# Substitutions in a nanobody against Pcc1

The target is the transcription factor Pcc1 from Nitrososphaeria.

Target sequence: MQKDPDICIDTKIVIECKDEKDVQTIFKTLNPDNKEFPKGLEMEVQTNRTQFLLKVAFRDNNGEKNNINTLINTIEEIMEHIAIIKEVTKID

Starting nanobody, numbered sequentially along the chain: QVQLVESGGGLVQAGGSLRLSCAVSGRTFSLIAAGWFRQAPGKEREFVATILWNGDDTLYADSVKGRFTISRDTAKNMVFLQMNSLKIEDTALYYCAVSNRFRRRGGGWNFPMDYWGQGTQVTVSS

Every structure and binding effect here is computed rather than measured.

## Mutant 1: F102L

F102 in CDR3 lies against target F27, P32, M43 and V45. For F102L, we'd expect binding on par with the starting design, which remains the incumbent. Leucine keeps the backbone pairing with V45 but packs against F27 alone. New contacts elsewhere, including binder L52 with target F27, may compensate.

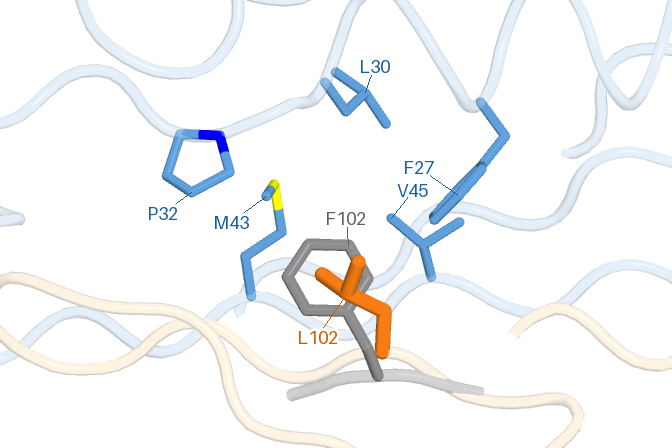
F102L beside target F27, P32, M43 and V45, with the old side chain gray, the new one orange and target residues blue. Only one of the repeated predictions is pictured each time, with dashes for its possible hydrogen bonds; the text follows the consensus of the predictions, so the two can differ.

## Mutant 2: F29Y, I32L

In CDR1, F29 touches target E20 and Q24, while I32 rests on target F27 and T47. The pair seems to help predicted binding and is carried forward. Both positions keep their partners, and binder L31 gains a backbone hydrogen bond to target Q24. The loop may sit better, though neither substitution can be credited alone.

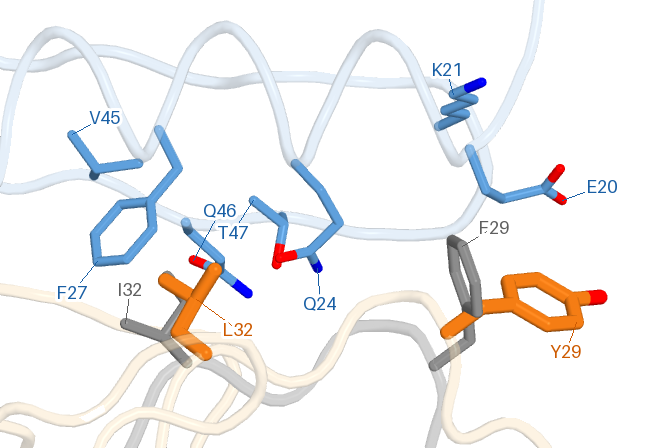
I32L and F29Y near target E20, Q24, F27 and T47.

## Mutant 3: Y29S

Binder Y29 leans on target E20. The binder bearing Y29S is predicted to outperform the incumbent and replaces it. Serine hydrogen-bonds to E20 and keeps the backbone bond to target Q24. A short polar side chain probably suits this charged helix surface better than a ring.

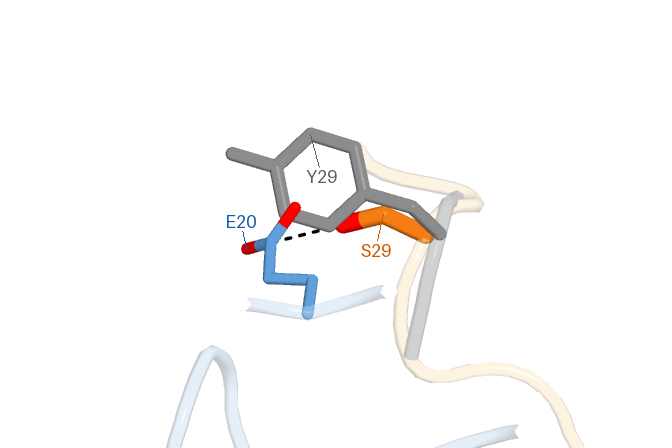
Y29S beside target E20.

## Mutant 4: N54D, F102L

N54 in CDR2 hydrogen-bonds to target Q24, and binder F102 covers target F27, M43 and V45. Note: the pair is expected to weaken the complex, so the incumbent stays. D54 trades its hydrogen bond for a salt bridge to target K28, and L102's packing shrinks to F27. F102L was neutral earlier, which casts suspicion on N54D, but the background has since changed.

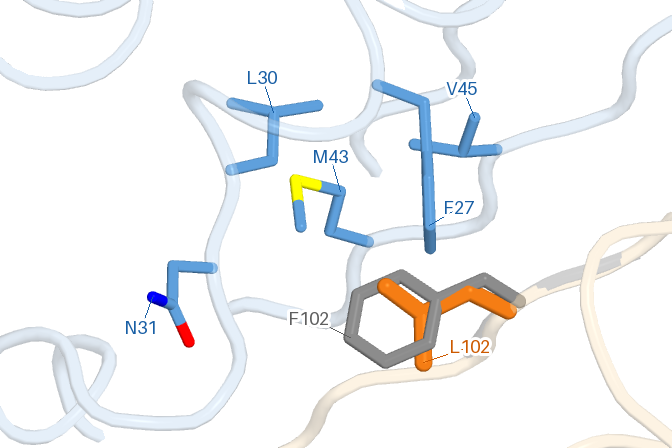
F102L near target F27, M43 and V45.

## Mutant 5: R101Y

R101 in CDR3 lies along Q46 on a target strand. For R101Y, we'd expect much weaker binding than the incumbent's. Tyrosine touches target E44 and Q46 and hydrogen-bonds to the latter, while binder R105 loses its packing against target E42. These contacts hardly explain the drop, although removing a positive charge near the acidic strand may matter.

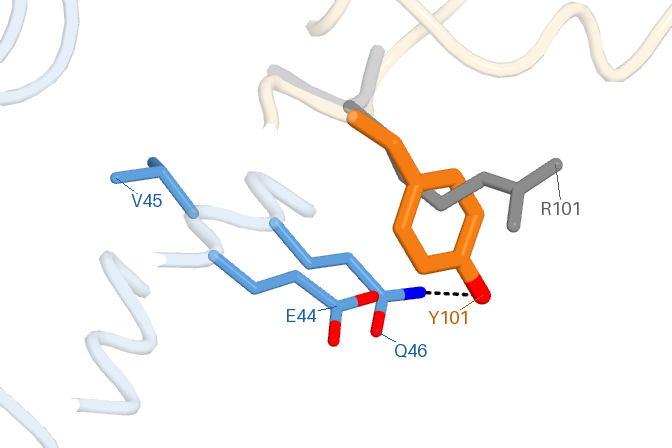
R101Y beside target E44, V45 and Q46.

## Mutant 6: S29D, S30Y, L31F, F111W

In CDR1, S29 hydrogen-bonds to target E20 and Q24, S30 to target T47 and R49, and L31's backbone to Q24. F111 in CDR3 touches target F27. The combination seems to hurt predicted binding badly. F31 and W111 keep the old contacts, but D29 puts a negative charge beside E20, and Y30 loses the R49 bond while spreading over target T47, N48 and R49. Repulsion and lost hydrogen bonds are plausible causes.

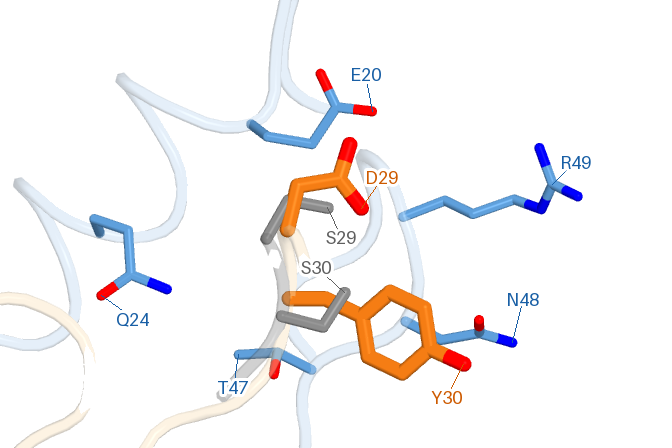
S30Y and S29D near target E20, Q24, T47, N48 and R49.

## Mutant 7: L52R, R104Q, R105Y, F111Y

L52 in CDR2 only grazes target F27, which binder F111 also contacts. In CDR3, R104 bonds to the backbone of target N34, K35 and M43, and R105 forms a salt bridge with target E42. The binder bearing all four substitutions is predicted to outperform the incumbent and takes its place.

R52 forms a salt bridge with target D33 and a hydrogen bond with target N31, and Y111 also bonds to D33. Q104 bonds to the backbone of target P32, K35 and M43, while Y105 rests on E42 without the salt bridge. The polar network around D33 may drive the gain, but no substitution is isolated.

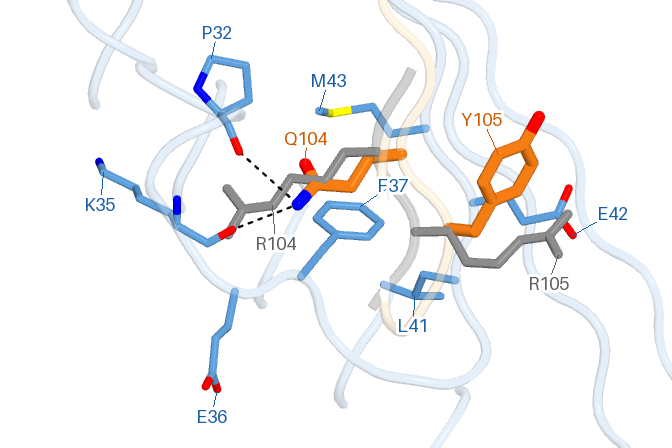
R104Q and R105Y near target P32, K35, F37, E42 and M43.

## Mutant 8: S30E, N54Q

Binder S30 bonds to target T47 and R49, and binder N54 to target Q24. Note: these substitutions are expected to weaken the complex greatly. E30 loses the backbone bond to T47, Q54 finds no lasting partner, and binder L31 lets go of Q24. The longer side chains may disturb a fit that relies on short polar ones.

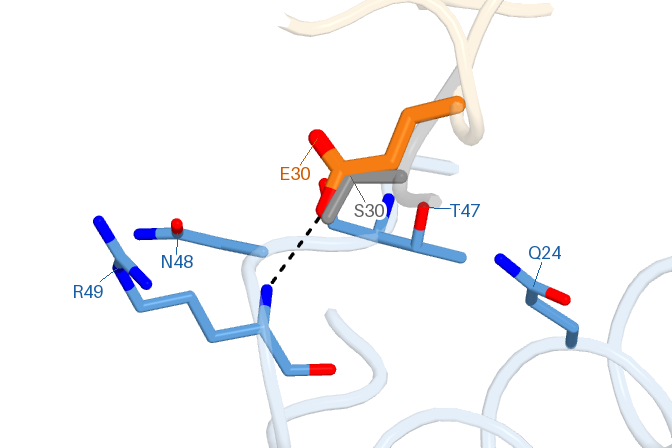
S30E near target Q24, T47, N48 and R49.

## Mutant 9: L32M, R52K, N54D, F102M

Binder L32 and F102 both contact target F27, while R52 engages target N31 and D33, and N54 target Q24. For this mutant, we'd expect far weaker binding than the incumbent's. K52 keeps only the D33 salt bridge, and D54 merely brushes target K28. M32 loses target T47, and M102 loses target M43. These conservative swaps may preserve too little shape and hydrogen bonding, though their shares are unknown.

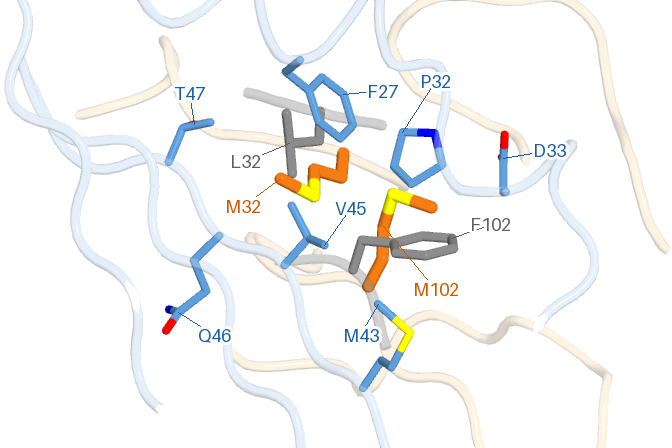
F102M and L32M near target F27, P32, D33, M43 and T47.

## Mutant 10: R52N, D57L, F102W, G106Y

In CDR2, R52 holds target N31 and D33, and D57 bonds to target N34. In CDR3, F102 touches target F27, P32, D33 and M43, and G106 skims the target loop around P38. The set seems to hurt predicted binding. N52 and L57 make no stable contact, W102 shifts off F27, and Y106 meets target E36 and K39. The added aromatic surface apparently fails to repay the lost polar bonds.

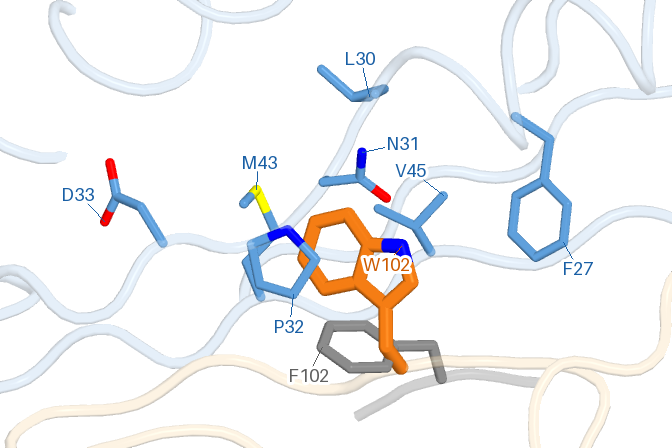
F102W among target F27, L30, N31, P32, M43 and V45.

## Mutant 11: N100T

N100 in CDR3 hydrogen-bonds to target T47 through both backbone and side chain. The binder bearing N100T is predicted to fall far below the incumbent. Its placement is too uncertain to assign contacts. Threonine lacks the amide and branches close to the backbone, so it may disrupt the pairing with T47.

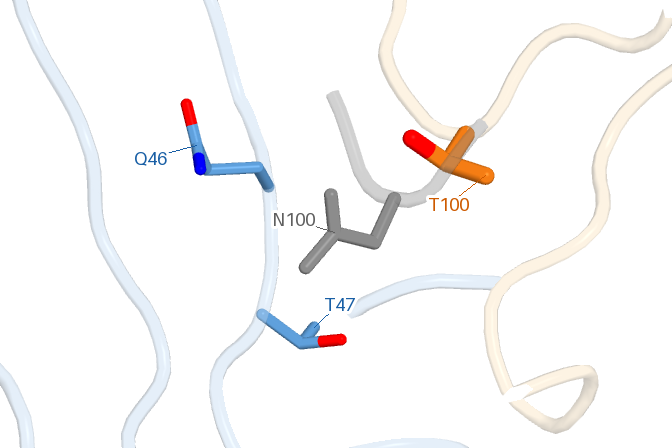
N100T near target Q46 and T47.

## Mutant 12: S29F, L32I, R52L, Q104R

These substitutions restore starting residues. Binder S29 bonds to target E20, L32 touches target F27 and T47, and R52 and Q104 bond to the target's N31–K35 loop. Note: the reversion is expected to weaken the complex greatly. F29 loses the E20 hydrogen bond, I32 keeps its partners, and L52 reaches only F27. R104 takes over the salt bridge to target D33, which apparently cannot offset the losses.

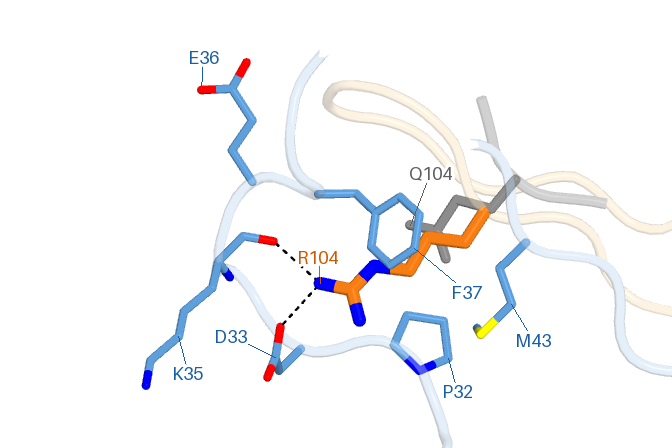
Q104R near target P32, D33, K35, F37 and M43.

## Mutant 13: L31D

Binder L31 contacts target Q24 through a backbone hydrogen bond. For L31D, we'd expect much weaker binding than the incumbent's. No reliable arrangement of the complex emerges, and a backbone contact alone does not explain such sensitivity. Leucine may support the shape of CDR1, or a negative charge may be unwelcome here.

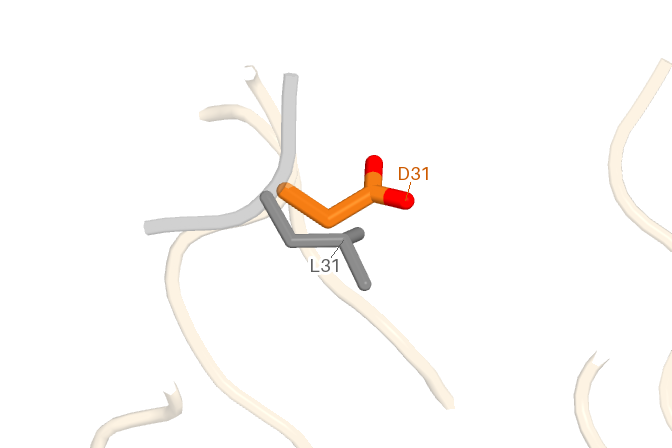
L31D, with no target residue close enough to draw.

## Mutant 14: L31G, L32F, N54D, D57L

Binder L31 and N54 bond to target Q24, L32 lies against target F27 and T47, and D57 bonds to target N34. The combination seems to hurt predicted binding severely. The mutant cannot be placed with confidence, so its contacts are unknown. A looser CDR1, extra bulk at position 32 and altered CDR2 polarity could each contribute.

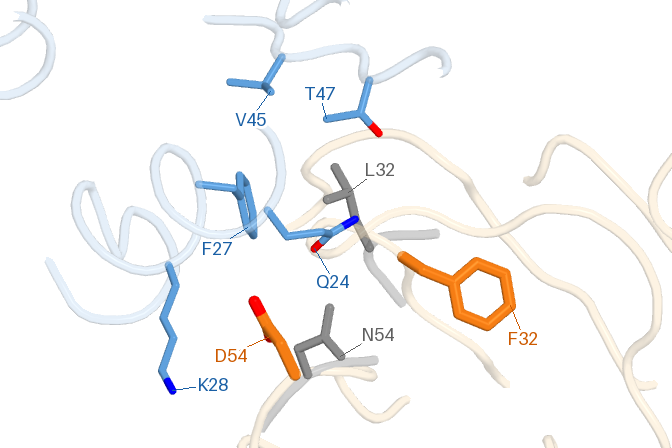
L32F and N54D laid onto the incumbent's pose, near target Q24, F27, K28 and T47.

## Mutant 15: R52I, Q104R

Binder R52 engages target N31 and D33, and Q104's side chain bonds to the backbone of target P32 and K35. The binder bearing both substitutions is predicted to underperform the incumbent. I52 scarcely reaches N31, and R104 keeps target F37 and M43 but loses the two side-chain bonds. This again suggests that polar contacts with the target loop matter.

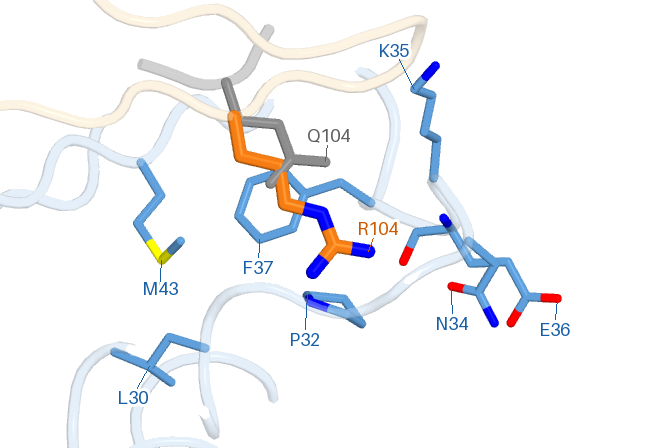
Q104R near target P32, K35, F37 and M43.

## Mutant 16: L32Y

Binder L32 sits against target F27 and T47. Note: L32Y is expected to weaken the complex sharply. Tyrosine keeps F27 but exchanges T47 for target P32. Binder S29 loses target E20, and S30 loses its backbone bond to T47, suggesting that the larger ring displaces CDR1.

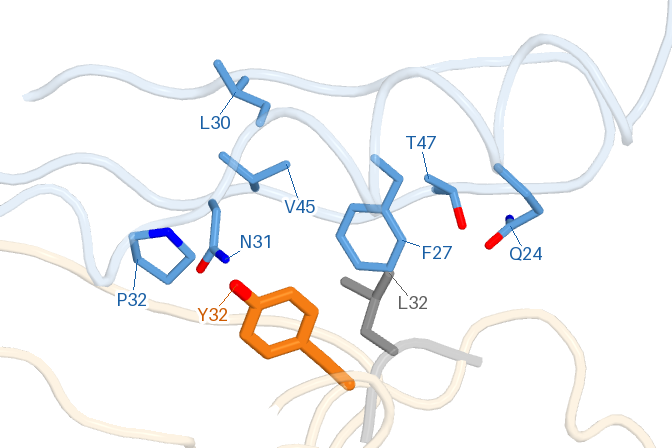
L32Y near target Q24, F27, P32 and T47.

## What Pcc1 wants from a binder

The best design is mutant 7, which carries F29S, I32L, L52R, R104Q, R105Y and F111Y relative to the start. Its predicted binding is far better than the starting design's, and its interface is modelled with moderate confidence.

Final sequence: QVQLVESGGGLVQAGGSLRLSCAVSGRTSSLLAAGWFRQAPGKEREFVATIRWNGDDTLYADSVKGRFTISRDTAKNMVFLQMNSLKIEDTALYYCAVSNRFRQYGGGWNYPMDYWGQGTQVTVSS

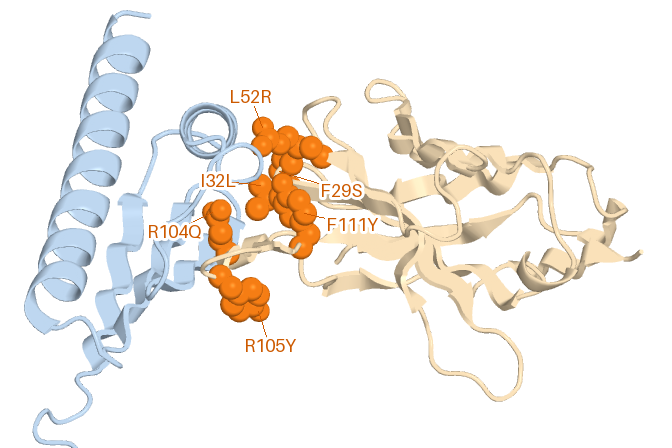
The final complex, with the target pale blue, the binder pale orange and side chains that differ from the start as orange spheres.

In CDR1, the predictions favor small polar serines at 29 and 30, facing target E20 and T47, followed by leucines at 31 and 32. In CDR2, they favor arginine at 52 for target N31 and D33, and asparagine at 54 for target Q24.

CDR3 pairs its backbone with target T47, V45 and M43 through N100, F102 and Q104. The preferred side chains are amides at 100 and 104, a hydrophobic group at 102, arginine at 101, and tyrosine at 111 to reach target D33. Binder R103 pairs with target E44 but is never varied, and the preferences at 30, 52, 54, 104 and 111 rest on combined substitutions.

The predictions most clearly disfavor L31D, L32Y, N100T and R101Y, each very costly on its own. More tentatively, they argue against acids at 29 or 54, larger side chains at 30, and removing the binder's polar contacts around target D33.